Biochemist: The target is a UrcA family protein from Parvibaculum: MRKTMNILAASAFAAGTALSALPAAAAPTPASELSTGDAEELCSRLDEQFQFTMKFKADLPYADKARALHQSGVEKCEGGNPAEGVSDLRQSLKTMYVEPSTL

The starting antibody Fv, numbered sequentially along each chain, is: VH: EVQLQQSGGELAKPGASVKMSCKSSGYDFSKAIIHWAKQAAGAGLEWIGYINIKFDTSAYNAAFKGKATLAADKSSSTAYMAAAALTSEDSAVYYCARAEGTQLLYWGQGTTLTVSS VL: DVLMTQAPLTLPVSLGDQASISCRSSQALVDSKGKSYVEWYLQKPGQSPALLIYKASNRASGVPDRFSGSGSGTDFTLKISRVEAEDLGVYYCFQGIGPEITFGGGTKLEIK

The two are predicted to dock like this:
Amino acid sequence: MRKTMNILAASAFAAGTALSALPAAAAPTPASELSTGDAEELCSRLDEQFQFTMKFKADLPYADKARALHQSGVEKCEGGNPAEGVSDLRQSLKTMYVEPSTL
Amino acid sequence: EVQLQQSGGELAKPGASVKMSCKSSGYDFSKAIIHWAKQAAGAGLEWIGYINIKFDTSAYNAAFKGKATLAADKSSSTAYMAAAALTSEDSAVYYCARAEGTQLLYWGQGTTLTVSS
Amino acid sequence: DVLMTQAPLTLPVSLGDQASISCRSSQALVDSKGKSYVEWYLQKPGQSPALLIYKASNRASGVPDRFSGSGSGTDFTLKISRVEAEDLGVYYCFQGIGPEITFGGGTKLEIK
């Protein structure tokens, strides 16, 4: 798998420090613009991210809403609607105040 | 046994940028969440943001968006924070900390940044 | 944002006194099981912060039982039953559930 980074030059260091630019994270591709292959891959990655997040946030006040969105997203991903699934999985993570991963 | 070792103190001029490091040992860095906090002289702790290493995602305090940039290098088990367009308001001790869930369980020793004209 | 407001800002004590520090959050920090997601950190002079209490009432490893945390919802208290010299420093309450993570303003525990 290849991760594509859109680089916005963050800064250059002046005297006394090593010069380095830290890449900025790219904005996520809208779900309606994803290829079927990318949507299927994001379905898998965002499900993994949800499972990781639940190790820490499963009992928080927003967790029930996040679970409902996650279940809806997985059903769409497995039911042949991966772009709609990605939309729900992203919303599940954002409900928990987590930035969704990208490809 | 978990340790976070931060880079040495920095002296910078206004308008410059710096990049400081936080090297981890004693755990699997590839699954870590590393937080950063600022403490100006005589002031309390202020949360800057975190980076989730496994998913390569970051979150920032709104006050530090555009000021701070967080990154990590898995091969060296090192997290980085860069700060740009420095002013005297950026003079502080900067801490990194590794989270366990919502808890900041392990802290680095701090990096002192002094920005002077 | 969740504001974490501590009182007092400075708490002068004699060694052996009981100390009580309050923290109020602008939003409820309780989960569906009644657990409150508030941590307390102690920063001793010249040191990094260290975890003292997690989930409002649980002591971190190595923390003496003279420290206790309590509270629920928006009101939380840290108590020290008998202050010792090693307890001096700045105490911070903290929430990490979001949307932004916040520290309280700190309470400096110092000798009268």

Structural biologist: All structures and binding effects here are computed predictions, not laboratory measurements.

Biochemist: After heavy-chain N52M, does the antibody attach better?

Structural biologist: Yes, it is predicted to attach better. In CDR-H2, Asn52 only grazes target Phe52, whereas methionine rests against target Phe52 and Val98. A flexible nonpolar chain probably suits that hydrophobic patch. Heavy-chain Thr57 also gains a hydrogen bond to the target's Glu99 backbone. This becomes the parent sequence.

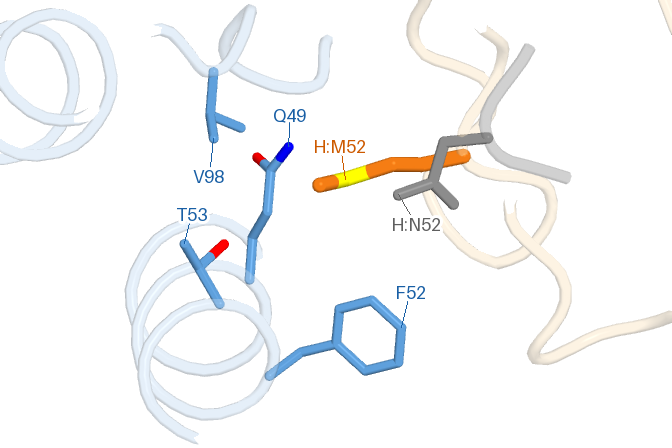
Heavy-chain N52M, with the old side chain gray, the new one orange, and target Gln49, Phe52, Thr53 and Val98 blue. Dashes in these pictures mark polar contacts in a single prediction; only those that persist from model to model count as bonds in the text.

Biochemist: Is heavy-chain T57I better, worse or the same as the parent sequence?

Structural biologist: Far worse, by prediction. Isoleucine still touches target Glu99 and Ser101 but has no hydroxyl for the Glu99 backbone bond. The antibody repositions, losing hydrogen bonds to target Tyr97 and Ser101 too. Threonine's small, polar side chain may help seat CDR-H2.

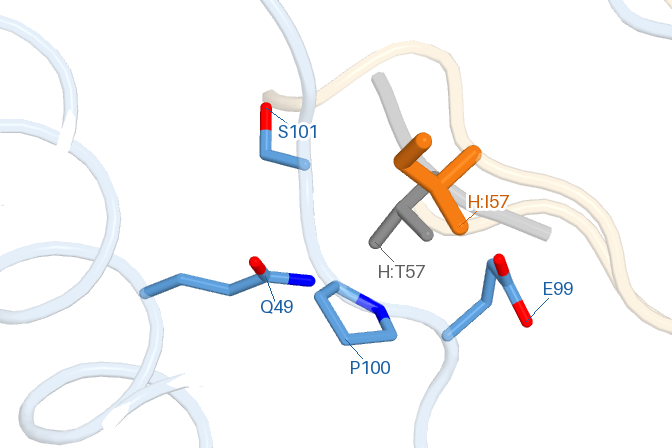
Heavy-chain T57I beside target Gln49, Glu99, Pro100 and Ser101.

Biochemist: Should we expect improvement from heavy-chain S58A/light-chain P99Q?

Structural biologist: Yes, improvement is expected. Heavy-chain position 58 only brushes target Glu99 either way, and glutamine in CDR-L3 lies against target Tyr97 as proline does. These contacts don't explain the gain, and neither edit can take sole credit. Both join the parent sequence.

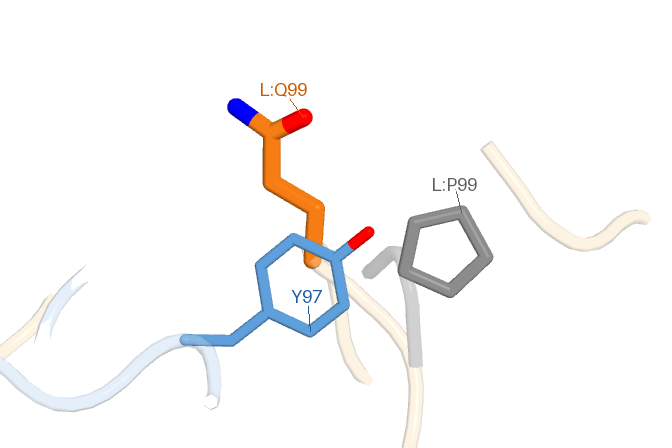
Light-chain P99Q beside target Tyr97.

Biochemist: Gain, loss or no change from heavy-chain I33T?

Structural biologist: A predicted loss. Ile33 in CDR-H1 nestles against target Phe52 and Phe56, while threonine holds no lasting contact and the antibody moves. Those aromatic rings seem to need a larger, more hydrophobic partner.

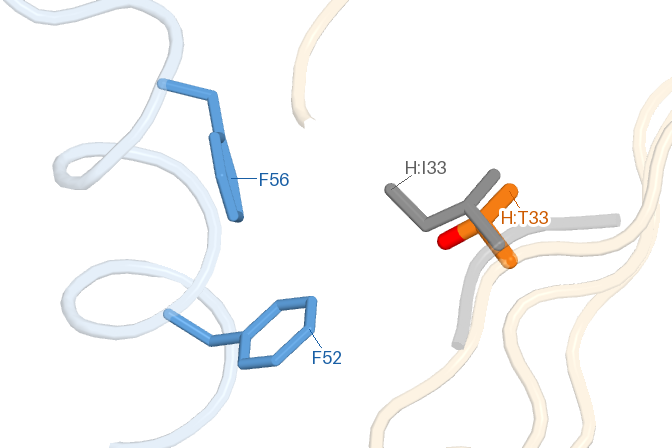
Heavy-chain I33T beside target Phe52 and Phe56.

Biochemist: True or false: light-chain D31S/G98E binds less tightly than the parent sequence.

Structural biologist: True, as modelled. In CDR-L1, serine replaces an unfavorable charge pairing with target Asp59 by a hydrogen bond, but gives up contact with target Leu60. In CDR-L3, Glu98 hydrogen-bonds to target Tyr97, which glycine hardly reaches. Added hydrogen bonds therefore don't guarantee improvement, though either edit could be responsible.

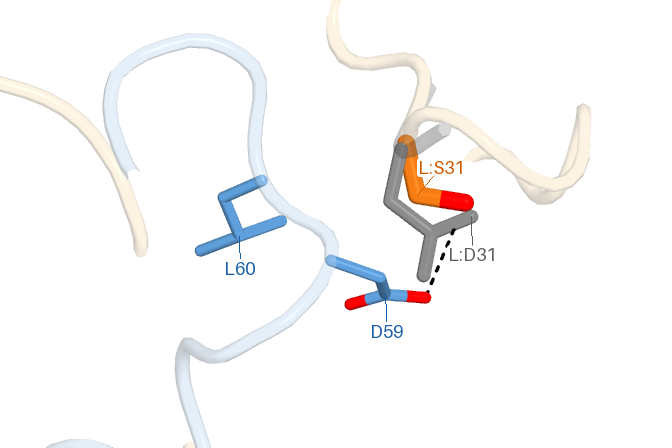
Light-chain D31S beside target Asp59 and Leu60.

Biochemist: What is the expected outcome of heavy-chain Y50M/T57N?

Structural biologist: Greatly diminished binding is expected. Methionine loses Tyr50's hydrogen bond from CDR-H2 to the target's Tyr97 backbone. Asparagine keeps the bond to target Glu99 but not threonine's close fit, and the antibody sits differently. That bond alone may be insufficient, although the paired edits obscure the cause.

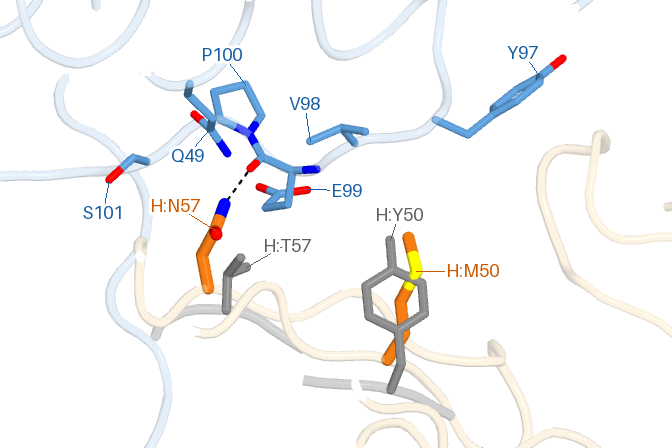
Heavy-chain Y50M/T57N beside target Gln49, Tyr97, Val98, Glu99, Pro100 and Ser101.

Biochemist: Does the antibody attach better after heavy-chain I33M/T102W?

Structural biologist: No, predicted attachment is about as before. Methionine keeps target Phe56 but loses target Phe52. In CDR-H3, where threonine skims target Phe56, tryptophan makes a backbone-to-backbone bond with it and leans on target Lys57 and Leu60. As the antibody resettles, heavy-chain Phe55 leaves target Ser101. Gains and losses may cancel, and the parent sequence stays.

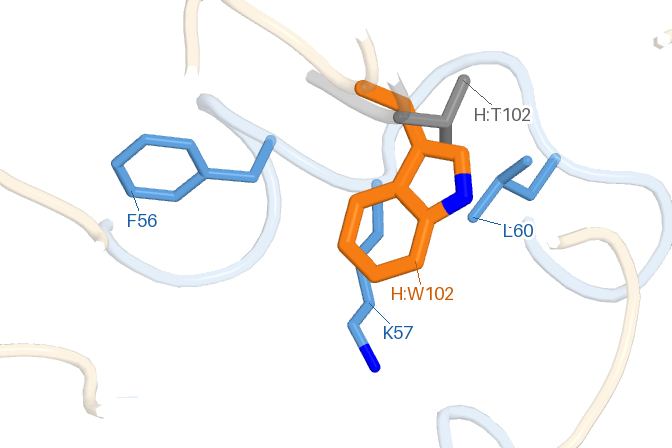
Heavy-chain T102W beside target Phe56, Lys57 and Leu60, with the old binder overlaid on the new pose.

Biochemist: Is heavy-chain G101L/light-chain K33G better, worse or the same?

Structural biologist: Far worse in the prediction. Leucine in CDR-H3 makes fuller contact with target Phe56 than glycine does. However, removing light-chain Lys33 eliminates its salt bridge to target Asp59, and light-chain Ser32 loses its backbone bond there. Loosening CDR-L1 is a plausible cause, but the leucine may also hurt.

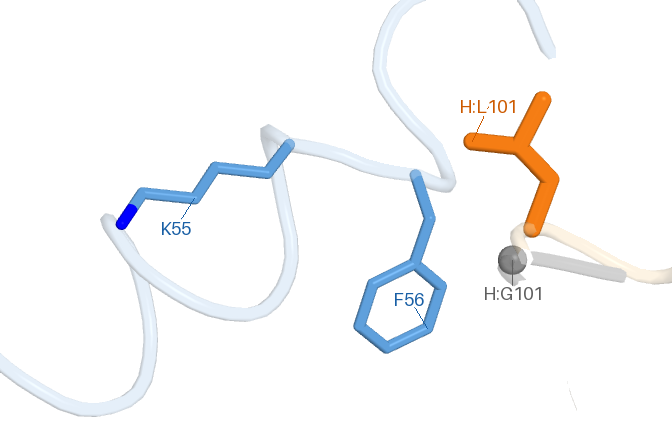
Heavy-chain G101L beside target Lys55 and Phe56.

Biochemist: If we introduce light-chain I97L, should the binder improve?

Structural biologist: No, expect a steep decline. Either CDR-L3 residue touches target Leu60 and bonds through its backbone to target Tyr62, so local contacts don't explain it. Farther away, heavy-chain Thr57 loses its bond to target Glu99, and heavy-chain Tyr80 leaves target Leu22. Perhaps the altered branching affects the wider fit.

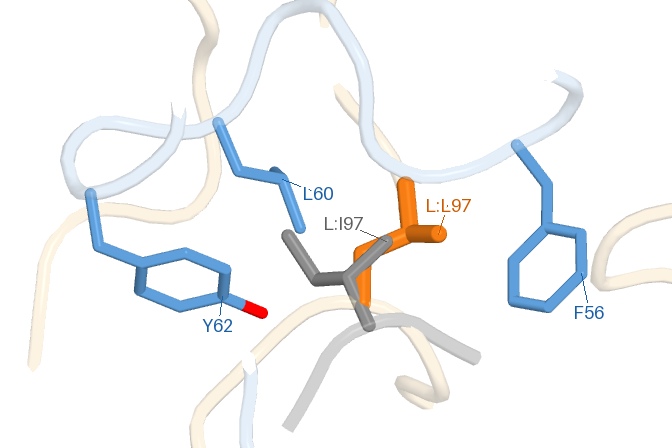
Light-chain I97L beside target Phe56, Leu60 and Tyr62.

Biochemist: Gain, loss or no change from heavy-chain Y50Q?

Structural biologist: No real change is predicted. Glutamine gives up tyrosine's bond to the target's Tyr97 backbone and finds no stable replacement as the antibody adjusts. That bond appears dispensable, but the edit isn't carried forward.

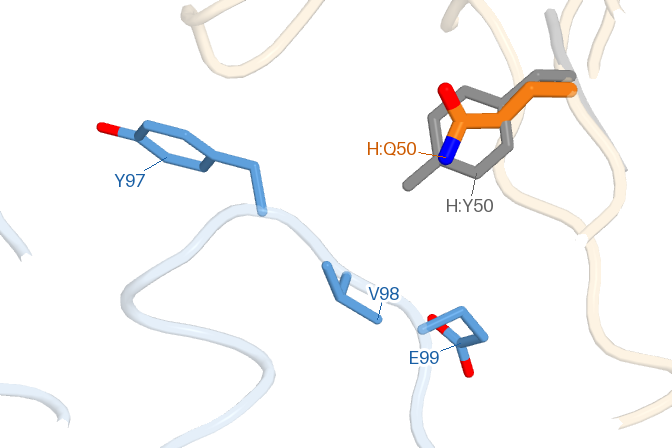
Heavy-chain Y50Q beside target Tyr97, Val98 and Glu99.

Biochemist: True or false: light-chain D31N binds less tightly than the parent sequence.

Structural biologist: True, its predicted binding is weaker. Asparagine removes the negative charge near target Asp59 and bonds to that residue's backbone, but touches target Pro61 instead of Leu60. The antibody moves, and light-chain Ser32 loses its backbone bond. Aspartate's fit may outweigh the apparent repulsion.

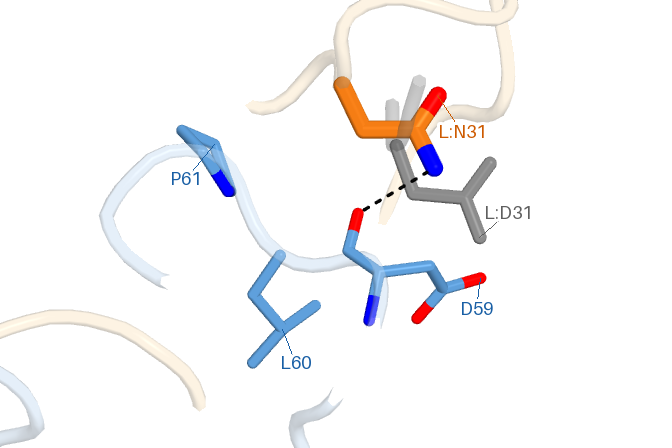
Light-chain D31N beside target Asp59, Leu60 and Pro61.

Biochemist: What should we expect from heavy-chain Y50L?

Structural biologist: Probably unchanged binding, according to the model. Leucine cannot make tyrosine's bond to target Tyr97 and has no persistent contact in the rearranged complex. With both glutamine and leucine tolerated, this position seems permissive. The parent sequence keeps tyrosine.

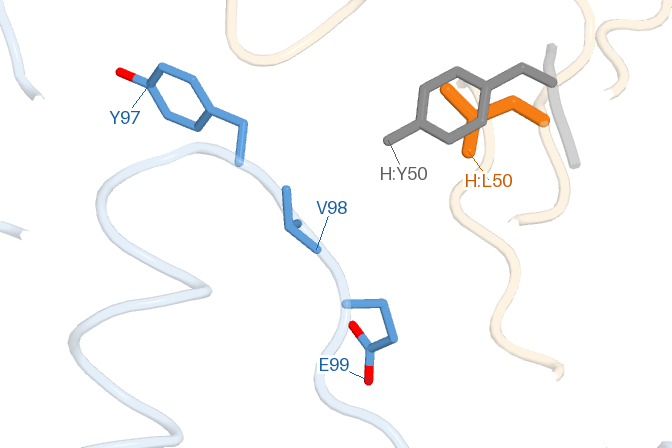
Heavy-chain Y50L beside target Tyr97, Val98 and Glu99.

Biochemist: After heavy-chain D56I/light-chain D31P, does the antibody attach better?

Structural biologist: No, it is predicted to attach far less well. Isoleucine in CDR-H2 loses aspartate's contact with target Lys3. Proline loses target Leu60 and only skirts target Asp59 and Pro61. Light-chain Tyr37 gains a bond to target Asp59, but the light-chain Lys33 salt bridge disappears. Rigid proline might distort CDR-L1, though its effect isn't isolated.

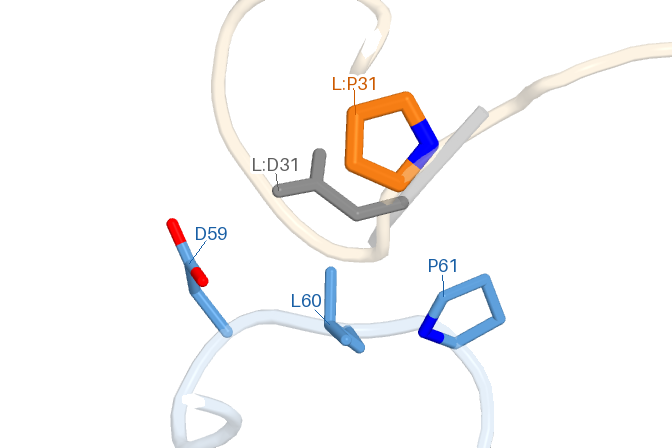
Light-chain D31P beside target Asp59, Leu60 and Pro61.

Biochemist: Is light-chain D31W/G98F better, worse or the same?

Structural biologist: Worse, as computed. Tryptophan meets target Pro61 instead of Asp59 and Leu60, and phenylalanine adds contact with target Tyr97. Light-chain Ser32 and Lys33 both release target Asp59, which pairs with light-chain Lys35 instead. The new aromatic contacts apparently don't compensate for disturbing the original arrangement.

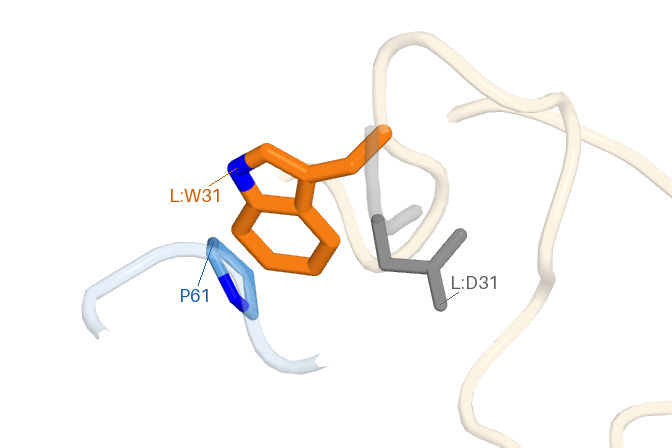
Light-chain D31W beside target Pro61, with the old binder overlaid on the new pose.

Biochemist: Should heavy-chain G101R improve the binder?

Structural biologist: No, expect a large decline. Glycine scarcely meets target Phe56, while arginine hydrogen-bonds to the target's Lys55 backbone, so the contacts leave the drop unexplained. Since the design with leucine here also fares badly, CDR-H3 may need glycine's small size or backbone freedom.

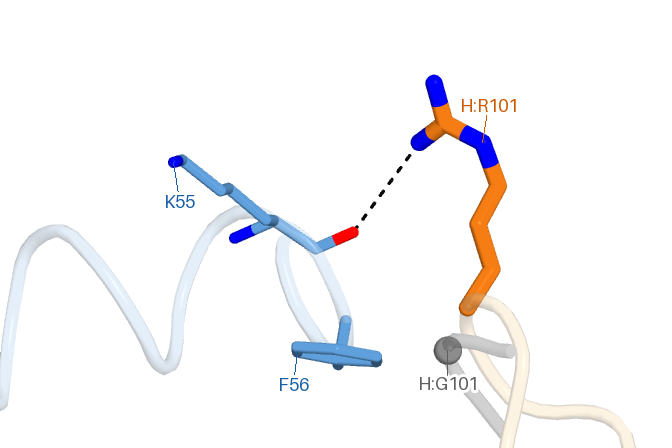
Heavy-chain G101R beside target Lys55 and Phe56.

Biochemist: Gain, loss or no change from heavy-chain K31D?

Structural biologist: Essentially no predicted change. Either residue at this CDR-H1 position only grazes target Phe52, which probably explains why reversing the charge matters little. The parent sequence stays.

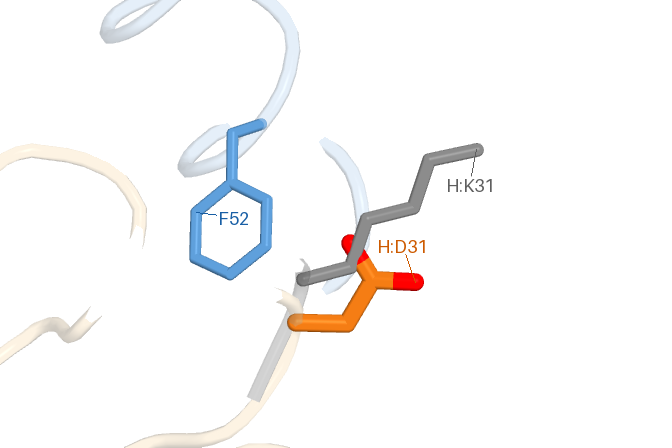
Heavy-chain K31D beside target Phe52.

Biochemist: True or false: heavy-chain T102W/light-chain K33N binds less tightly.

Structural biologist: True, in the model. Tryptophan lies against target Phe56 and Leu60, adding to threonine's marginal contact, but asparagine forfeits the salt bridge to target Asp59 and the antibody repositions. Every design losing that bridge declines, suggesting it matters, although each carries two edits.

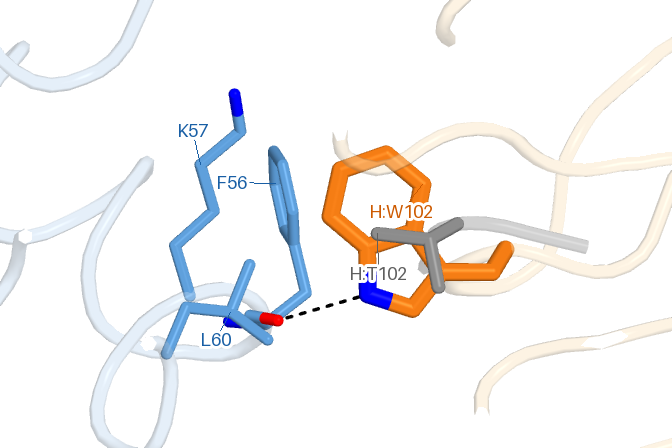
Heavy-chain T102W beside target Phe56, Lys57 and Leu60.

Biochemist: What is the expected outcome of heavy-chain Y50I/F55Q?

Structural biologist: Much weaker binding is expected. In the parent sequence, heavy-chain Tyr50 bonds to target Tyr97, and heavy-chain Phe55 lies across target Glu48, Gln49, Phe52 and Ser101. This design cannot be placed reliably, so its contacts are unknown. Because position 50 tolerates other replacements, losing the phenylalanine ring is the likelier cause.

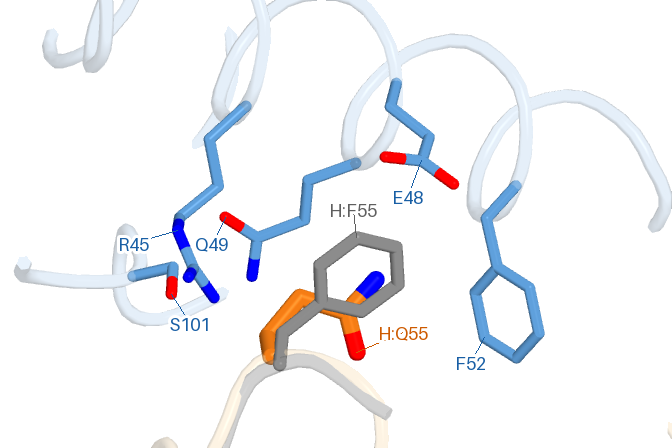
Heavy-chain F55Q beside target Arg45, Glu48, Gln49, Phe52 and Ser101, with the variant overlaid on the earlier design's pose.

Biochemist: Which design is best overall?

Structural biologist: The one combining heavy-chain N52M/S58A with light-chain P99Q. It is predicted to be far better than the start, with a confidently modelled interface. Its sequence is: VH: EVQLQQSGGELAKPGASVKMSCKSSGYDFSKAIIHWAKQAAGAGLEWIGYIMIKFDTAAYNAAFKGKATLAADKSSSTAYMAAAALTSEDSAVYYCARAEGTQLLYWGQGTTLTVSS VL: DVLMTQAPLTLPVSLGDQASISCRSSQALVDSKGKSYVEWYLQKPGQSPALLIYKASNRASGVPDRFSGSGSGTDFTLKISRVEAEDLGVYYCFQGIGQEITFGGGTKLEIK

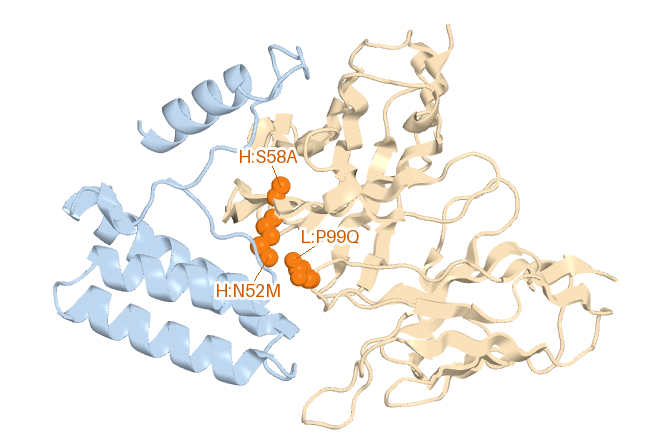
The whole final complex, with the target pale blue, the binder pale orange, and side chains differing from the start as orange spheres.

Biochemist: So what does this target want from a binder?

Structural biologist: The predictions favor hydrophobic side chains around target Phe52, Phe56 and Val98, supplied by heavy-chain Ile33, Met52 and aromatic Phe55. Alongside them, heavy-chain Thr57 offers a compact hydrogen-bonding partner for the target's Glu99 backbone, and heavy-chain Lys54 pairs with target Glu48. The heavy-chain framework also meets target Leu22, though no edit tests that directly.

On the light chain, they favor Asp31, Ser32 and positively charged Lys33 around target Asp59 and Leu60, with isoleucine at position 97. Heavy-chain positions 31 and 50 look tolerant.

They argue against a small polar residue at heavy-chain 33, bulk at heavy-chain 101, and replacing heavy-chain Phe55 or Thr57, or light-chain Asp31, Lys33 or Ile97. Here, preserving the existing fit generally fares better than adding a hydrogen bond or relieving an apparent charge clash.